Mutations in an antibody Fv directed at Escherichia coli HypC

A loop leucine stands out at this site on HypC, a hydrogenase maturation factor from Escherichia coli. The starting antibody Fv both packs against it and hydrogen bonds to its backbone.

Target sequence: CIGVPGQIRTIDGNQAKVDVCGIQRDVDLTLVGSCDENGQPRVGQWVLVHVGFAMSVINEAEARDTLDALQNMFDVEPDVGALLYGEEK

Starting Fv: VH: QVQLVQSGAEVKKPGSSVKVSCKASGGTSNNFLISWVRQAPGQGLEYLGYIIPYYGNTRYNQKFKGRVTITADKSTSTAYMELSSLRSEDTAVYYCARFELDEEYGISLDYWGQGTMVTVSS VL: DVVMTQSPLSLPVTLGQPASISCRSSQSLLLSKDNNGLYWFQQRPGQSPRRLIYKASNRDSGVPDRFSGSGSGTDFTLKISRVEAEDVGVYYCMQELHQPFTFGQGTKLEIK

Co-folded model of the target and the binder:
């Protein structure tokens, strides 16, 4: 149930390629929009990814804090590895 | 099964605000959004906005010019929609709806509240 | 905002006959191959809306197979193969790809 941070690399319509710990994933941007409030495409922005959706936009500091928290949980929760490294869906 | 129960009907004066609640029961997933939709008498459906309660992410229909605020209290499983600076044209039935998020089906199963009539009159 | 235009707005139909409702969007609703952010809702008199079709062509659970959706991109159709008395109500298309999400004007289906 925890979103994983990823950085938007490319956008095609409302579908994006998002980099999650070096692995690119297809992500639906419908819930955050492909453009920000100023009409700028979200390429390069960070998002929390869950169930194939970008759930919220976060800044780089928030992304790092969240990744650090998820990595600390990795040793305790087997499914966090799947979130971070794509080992299973 | 998920049930959504909304607060009761309201009669408001122009210029005031209304806050409608939407309490969920029976759901355990965190992968959902709560949408607010209204329907003026004899007219169609109009989307107001949504919140993803687990993440706090909100999006609003800009037609309302910042007059709508959607919040959620996860501890009570209740979402709220507040509409300020009320006008007579805001008279409508306001629905909350829960939409499940699913990687395969997208924005999937819907559960609707019973609707809340808000009447704005002098 | 994406404008959703339904046709017709009023649809009187003889019981047992087919019905067809068109929905056109001002922008493409195609997210990926065979994946369109287009949904159909039914609102029976005095009731809350209920979704019938998701992703343009997929019936929700409990929706009779006489309902079908088709189309892609900007042009979509909801069909009822044989209209029954319980089908009376207003039908809305809705796009959930571009914010804000928007509904069509509605099509009121009535039995002649």
């Amino acid at each position: 149930c925890i979103g994983v941070p990823g950085q938007i690399r490319t956008i095609d319509g409302n579908q994006a390629k998002v980099d999650v710990c070096g692995i690119q994933r297809d992500v639906d941007l419908t819930l955050v929009g492909s453009c920000d409030e100023n009409g700028q495409p979200r390429v390069g922005q960070w998002v929390l990814v869950h169930v194939g959706f970008a759930m919220s936009v976060i800044n780089e500091a928030e992304a790092r804090d969240t990744l650090d928290a998820l990595q600390n949980m990795f040793d305790v929760e087997p499914d966090v590895g799947a979130l971070l490294y794509g080992e299973e869906k | 099964q998920v049930q959504l129960v909304q607060s009761g009907a309201e009669v408001k004066k122009p210029g005031s605000s209304v806050k409608v609640s939407c309490k969920a029961s029976g759901g355990t997933s965190n992968n959902f959004l709560i949408s607010w939709v209204r329907q003026a008498p004899g007219q169609g459906l109009e989307y107001l906005g949504y919140i993803i309660p687990y993440y706090g992410n909100t999006r609003y229909n800009q037609k309302f010019k910042g007059r709508v605020t959607i919040t959620a209290d996860k501890s009570t499983s209740t979402a709220y929609m507040e509409l300020s600076s009320l006008r007579s044209e805001d008279t409508a039935v306001y629905y909350c709806a829960r939409f499940e998020l699913d990687e395969e089906y997208g924005i999937s199963l819907d559960y609707w509240g019973q609707g809340t009539m808000v009447t704005v009159s002098s | 905002d994406v404008v959703m235009t339904q046709s017709p707005l009023s649809l009187p139909v003889t019981l047992g006959q087919p019905a067809s409702i068109s929905c056109r969007s001002s922008q493409s609703l195609l997210l990926s191959k065979d994946n369109n952010g287009l949904y159909w809702f039914q609102q029976r008199p005095g009731q809350s809306p209920r979704r019938l079709i998701y992703k343009a062509s997929n019936r929700d659970s409990g929706v009779p197979d006489r309902f079908s959706g088709s189309g892609s991109g900007t042009d979509f159709t909801l069909k009822i193969s044989r209209v029954e008395a319980e089908d009376v109500g207003v039908y809305y298309c809705m796009q959930e790809l571009h914010q804000p999400f928007t509904f069509g004007q509605g099509t009121k289906l009535e039995i002649k």

All structures and binding effects described here are computational predictions, with no experimental measurement behind them. Numbering is sequential along each chain. Antibody residues carry the prefix VH or VL, and unprefixed residues, such as that leucine, L31, belong to HypC. Each mutant is made from and compared with the incumbent, the best design so far.

1. VH N31->D with VL L31->F is predicted to strengthen binding, and both are kept. In CDR-H1, aspartate retains the hydrogen bond to H50. In CDR-L1, phenylalanine lies against N14, Q15 and D28, as leucine does. A carboxylate may suit the histidine, and a ring may cover the polar patch better, but the two effects cannot be separated.

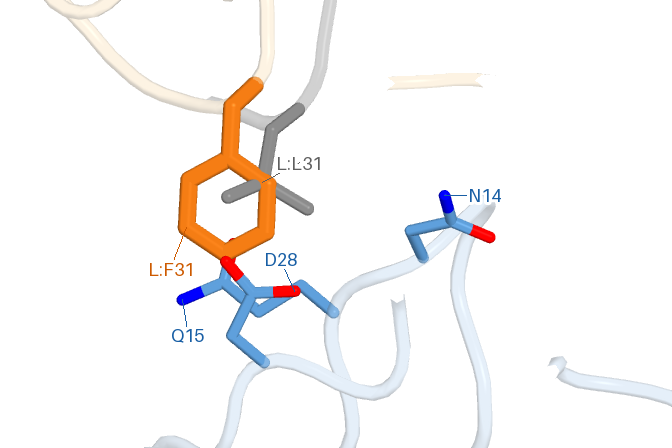
VL L31->F is shown with the old side chain in gray, the new one in orange, and target N14, Q15 and D28 in blue. Each close-up shows one of several predicted models, with close polar atoms joined by dashes; a bond that most other predictions lack is treated as absent in the text.

2. VH T58->I with VH D102->S scores above the incumbent and replaces it. VH position 58, in CDR-H2, has no stable target contact in either form. In CDR-H3, aspartate grazes F53, while serine grazes V51 as well. Removing a charge beside these nonpolar residues may help, as may new packing of VH D31 against H50 and VH I52 against M55.

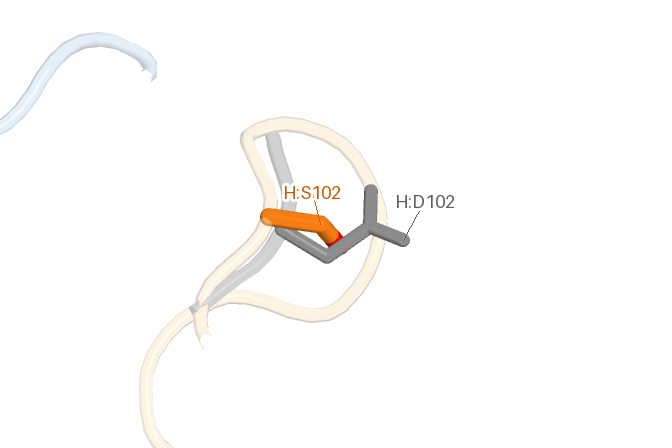
VH D102->S is shown, with no target residue near enough to draw.

3. VL L97->Q with VL Q99->Y leaves predicted binding about the same, and neither is kept. In CDR-L3, VL position 97 loses its packing against N14 but retains its backbone hydrogen bond there. The tyrosine gives up glutamine's bond to the T30 backbone. VH R59 switches to that backbone from V32 and moves away from the like-charged R42, possibly compensating.

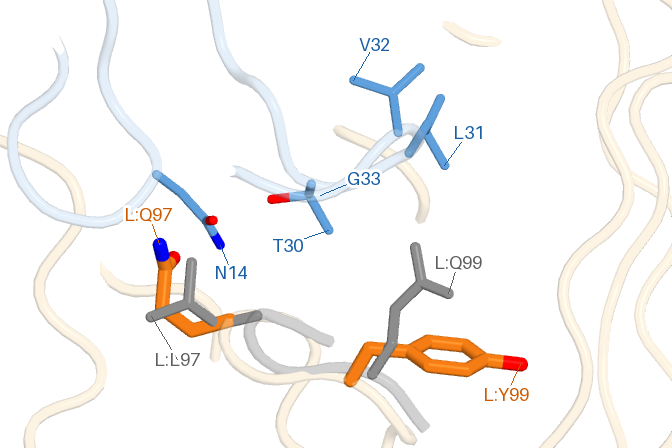
VL L97->Q and VL Q99->Y appear with target N14 and T30 through G33.

4. VL Q99->L scores level with the incumbent, which stays. Leucine cannot form the side-chain hydrogen bond to the T30 backbone and only brushes that residue. The bond appears dispensable, although other contacts also rearrange, including a new bond from VH R59 to the L31 backbone.

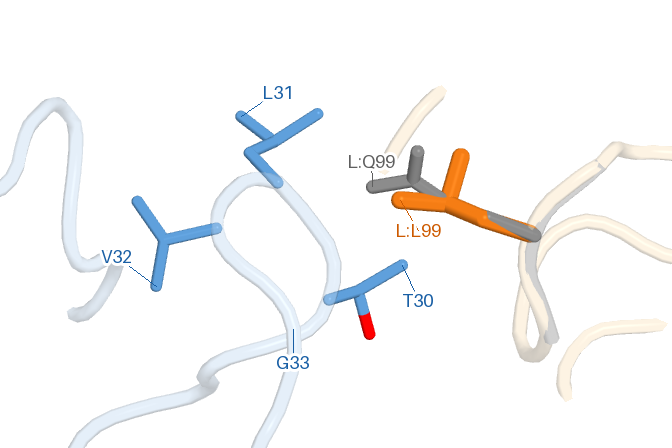
VL Q99->L appears with target T30, L31, V32 and G33.

5. VL F31->H with VL F101->N is predicted to weaken binding and is dropped. Histidine still meets N14 and Q15 but loses D28, while asparagine in CDR-L3 forfeits the phenyl ring's contact with T30. Reduced packing is a plausible cause, and a new salt bridge from VH E103 to R25 does not rescue the mutant.

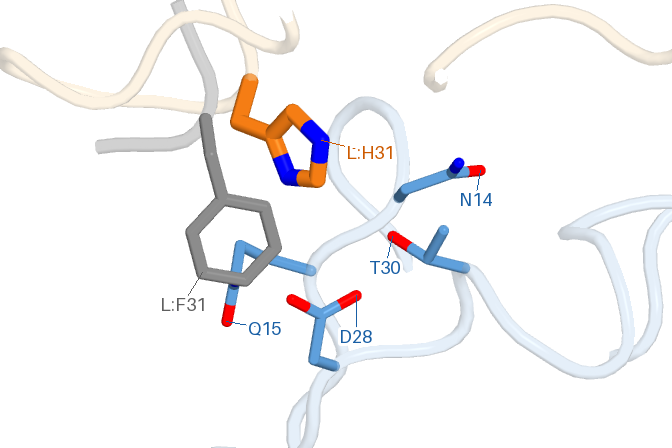
VL F31->H is drawn beside target N14, Q15, D28 and T30.

6. With VH Y55->W and VL E96->Y, predicted binding is much weaker, and the incumbent stands. The original CDR-H2 tyrosine rests against L48 and M55 and hydrogen bonds to the G3 backbone. Tryptophan spreads its packing to G3 and H50 but loses the bond, so its bulk may fit poorly. VL position 96 only skims T30 either way, though it may share responsibility.

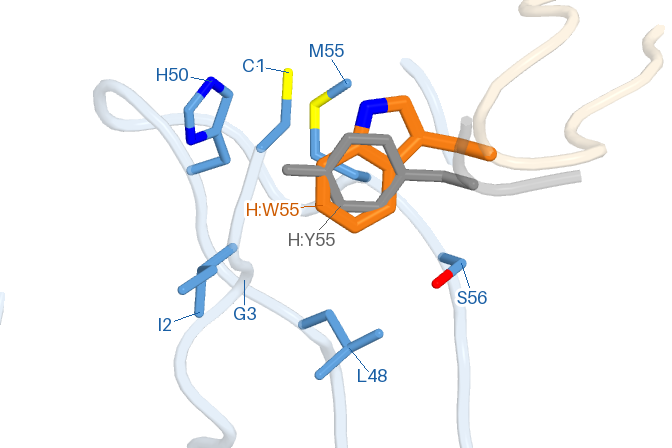
VH Y55->W is drawn among target residues including G3, L48, H50 and M55.

7. The combination of VH Y105->K, VH S108->G and VL G37->R is predicted to stabilize the complex, and all three carry forward. Where glycine makes no lasting contact, the CDR-L1 arginine reaches D28 and forms a salt bridge. This charge pairing is the likeliest explanation, since neither CDR-H3 position engages the target steadily before or after. No mutant isolates it, however.

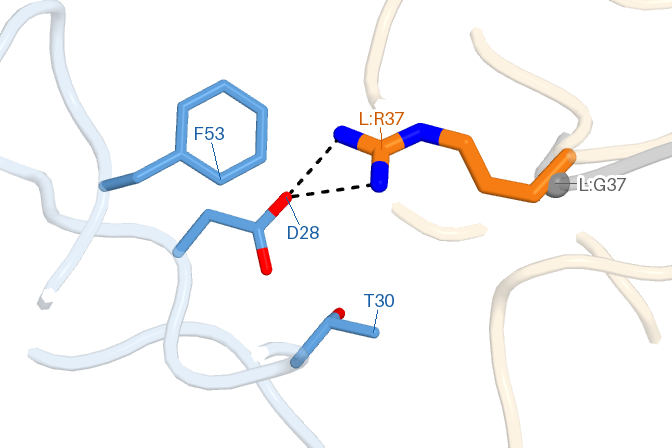
VL G37->R is shown with target D28, T30 and F53.

8. VH F99->T is expected to help slightly and is retained. Neither the large aromatic ring nor the small polar side chain holds a contact with HypC from this CDR-H3 position, so the contacts do not explain the gain.

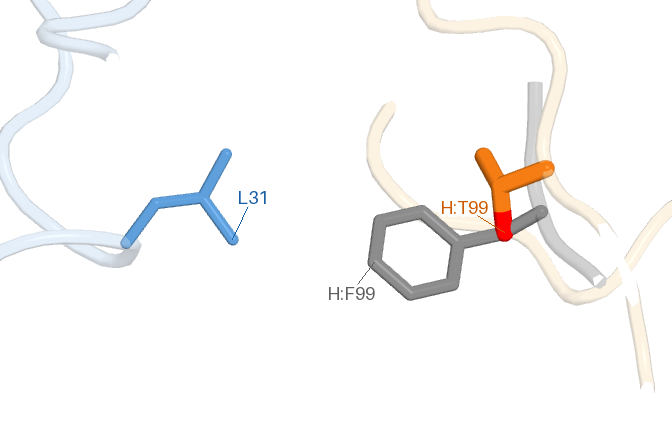
VH F99->T is shown near target L31.

9. VH L33->F with VL Q99->L makes little difference to predicted binding and is set aside. In CDR-H1, phenylalanine takes over leucine's contact with L31, while VH I52 and VH L101 lose theirs. The larger ring may simply redistribute the packing. The VL mutation again removes the hydrogen bond to T30.

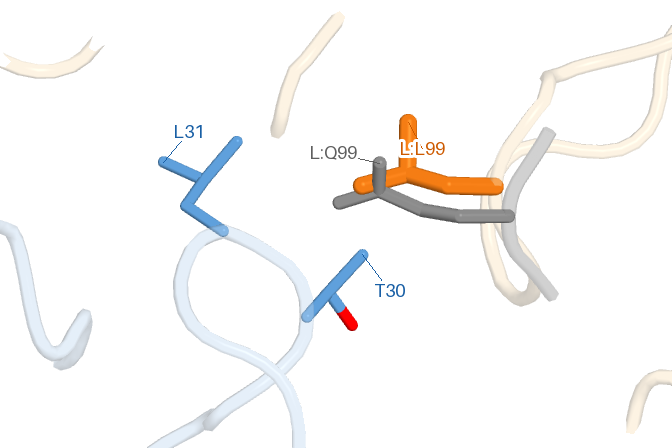
VL Q99->L appears beside target T30 and L31.

10. VH D110->A is expected neither to help nor to hurt, so aspartate stays. This CDR-H3 position has no persistent target contact with either side chain, which is consistent with its charge mattering little.

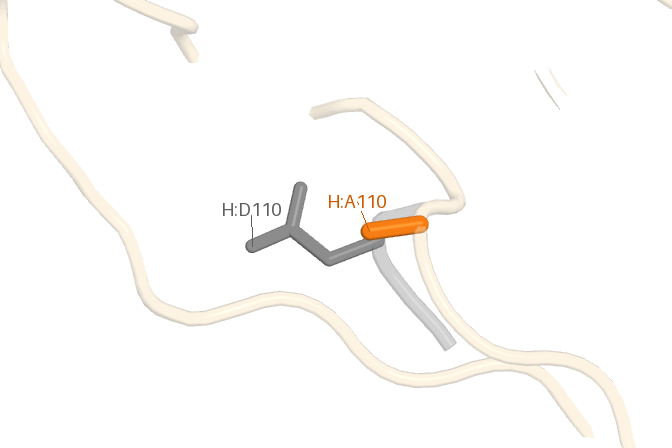
VH D110->A appears with no target residue in drawing range.

11. VH Y55->W with VL E96->N scores below the incumbent and is discarded. Tryptophan again adds G3 and H50 to tyrosine's contacts with L48 and M55, while VH L101 loses L31. VL position 96 remains at the fringe of T30. The repeated loss suggests that tryptophan is too large, but both mutants also remove the VL glutamate, so the cause remains open.

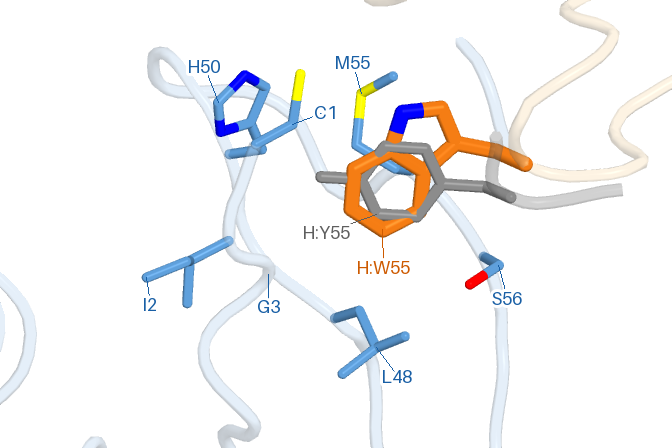
VH Y55->W is shown with nearby target residues, including G3, L48, H50 and M55.

12. For VH I52->L with VH Y54->F, predicted binding is slightly stronger, making this CDR-H2 mutant the incumbent. Leucine keeps isoleucine's contact with M55 but not with L31, and VH D31 now also meets M55. VH position 54 lacks a stable contact with or without its hydroxyl. A subtly better fit around M55 is possible.

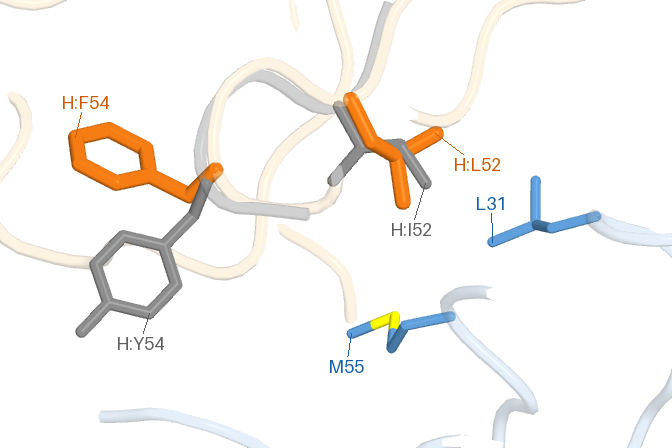
VH I52->L and VH Y54->F are drawn with target L31 and M55.

13. VL L97->S scores about the same as the incumbent and is not adopted. Serine loses leucine's packing against N14, yet its backbone still hydrogen bonds to that residue. Together with the glutamine in mutant 3, this suggests that the side chain contributes little here.

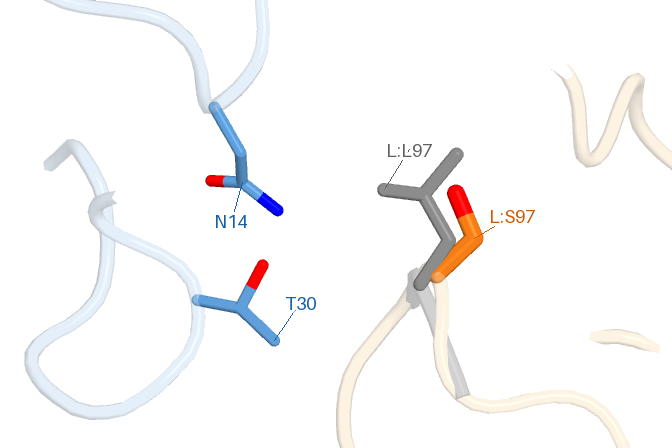
VL L97->S is drawn with target N14 and T30.

14. The reversions VH L52->I and VH S102->D leave predicted binding essentially unchanged, and neither is kept. Isoleucine regains L31, and aspartate loses serine's faint contact with V51. Elsewhere, VH Y55 gains a hydrogen bond to the G3 backbone as VH E103 loses one to the G52 backbone. These exchanges may cancel, and they caution against crediting either position alone for the earlier gains.

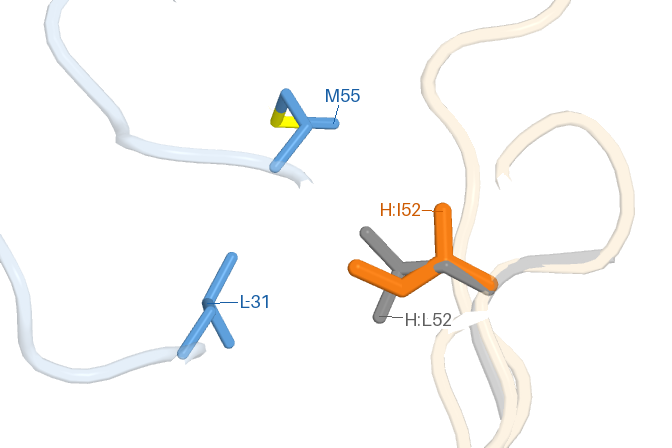
VH L52->I appears with target L31 and M55.

15. Together, VH Y55->H, VH E103->M and VL R37->Y are predicted to destabilize the complex greatly, and all are rejected. Histidine holds M55 but loses L48. Methionine trades V51 for F53 and lacks glutamate's bond to the G52 backbone. The new VL tyrosine packs and hydrogen bonds with Q15, but the D28 salt bridge is gone. The Fv also shifts on the target, and VH Y50 loses its bond to the L31 backbone. Any of these changes could contribute.

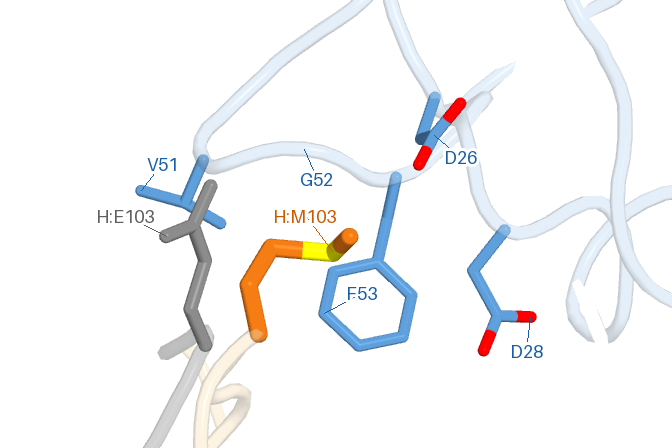
VH E103->M is shown with target D26, D28, V51, G52 and F53.

16. VH L101->I has no clear effect on predicted binding, so leucine remains. Both isomers contact F53 and M55 from CDR-H3, with isoleucine meeting V51 in place of L31. This hydrophobic patch seems to accept either branching pattern.

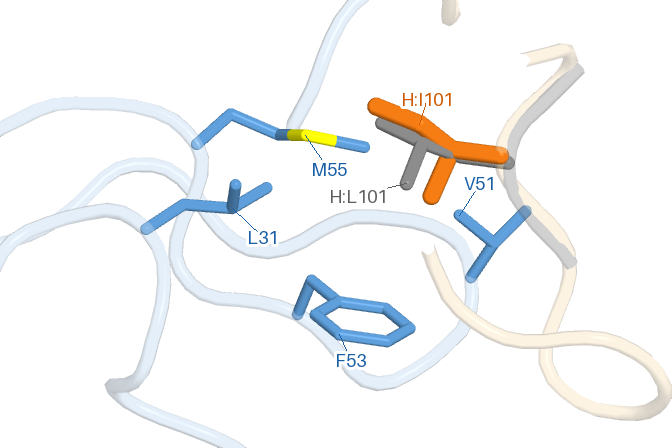
VH L101->I is drawn among target L31, V51, F53 and M55.

17. VL Q99->F scores on a par with the incumbent and is not retained. Phenylalanine loses the bond to the T30 backbone and finds no lasting contact of its own. As in mutant 3, VH R59 moves its hydrogen bond from V32 to T30, perhaps filling the gap.

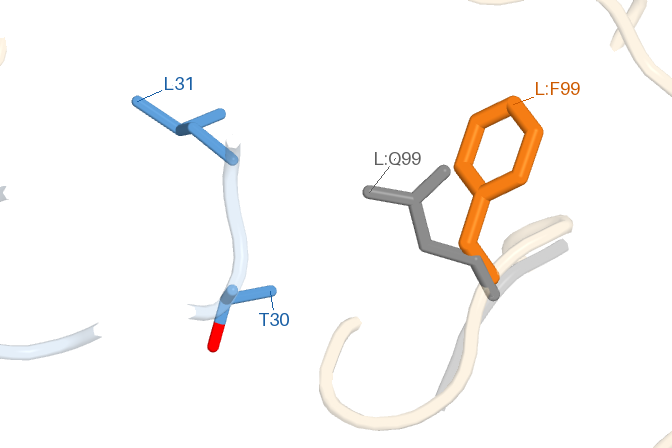
VL Q99->F is shown beside target T30 and L31.

The best design is mutant 12, whose predicted binding is much stronger than that of the starting Fv and whose interface is modelled with confidence. Its VH carries N31->D, I52->L, Y54->F, T58->I, F99->T, D102->S, Y105->K and S108->G, and its VL carries L31->F and G37->R.

Final Fv: VH: QVQLVQSGAEVKKPGSSVKVSCKASGGTSNDFLISWVRQAPGQGLEYLGYILPFYGNIRYNQKFKGRVTITADKSTSTAYMELSSLRSEDTAVYYCARTELSEEKGIGLDYWGQGTMVTVSS VL: DVVMTQSPLSLPVTLGQPASISCRSSQSLLFSKDNNRLYWFQQRPGQSPRRLIYKASNRDSGVPDRFSGSGSGTDFTLKISRVEAEDVGVYYCMQELHQPFTFGQGTKLEIK

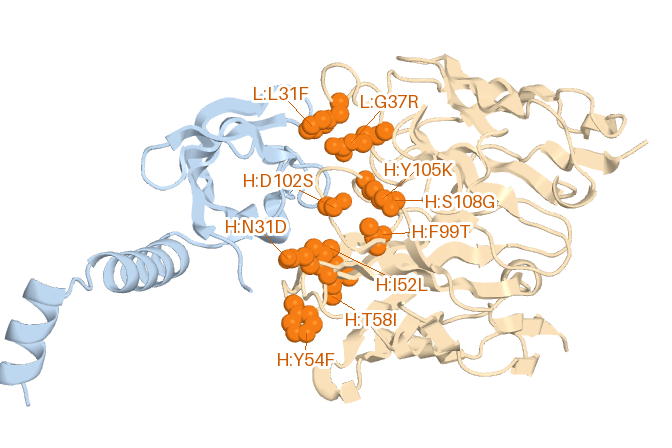
The final complex is shown with HypC in pale blue, the Fv in pale orange, and side chains that differ from the start as orange spheres.

The predictions favor a binder that covers the hydrophobic surface of L31, L48, F53 and M55, using tyrosines at VH positions 50 and 55 and aliphatic side chains at VH positions 52, 101 and 107. Polar groups pair with the exposed target backbone: VH Y50 with L31, VH N57 with L31 and M55, VH R59 with V32, and VH E103 with G52. Around this core, the favored design places VH D31 at H50, phenyl rings at VL positions 31 and 101, and the positive charge of VL R37 opposite D28. Most of these preferences rest on combined mutations or on contacts at unmutated positions.

The side chains at VL positions 97 and 99 and VH position 110 appear tolerant of change. The predictions argue against resizing VH Y55, replacing VL E96, making the two VL phenylalanines polar, or removing the charges of VH E103 and VL R37, although each of these appears only alongside other mutations.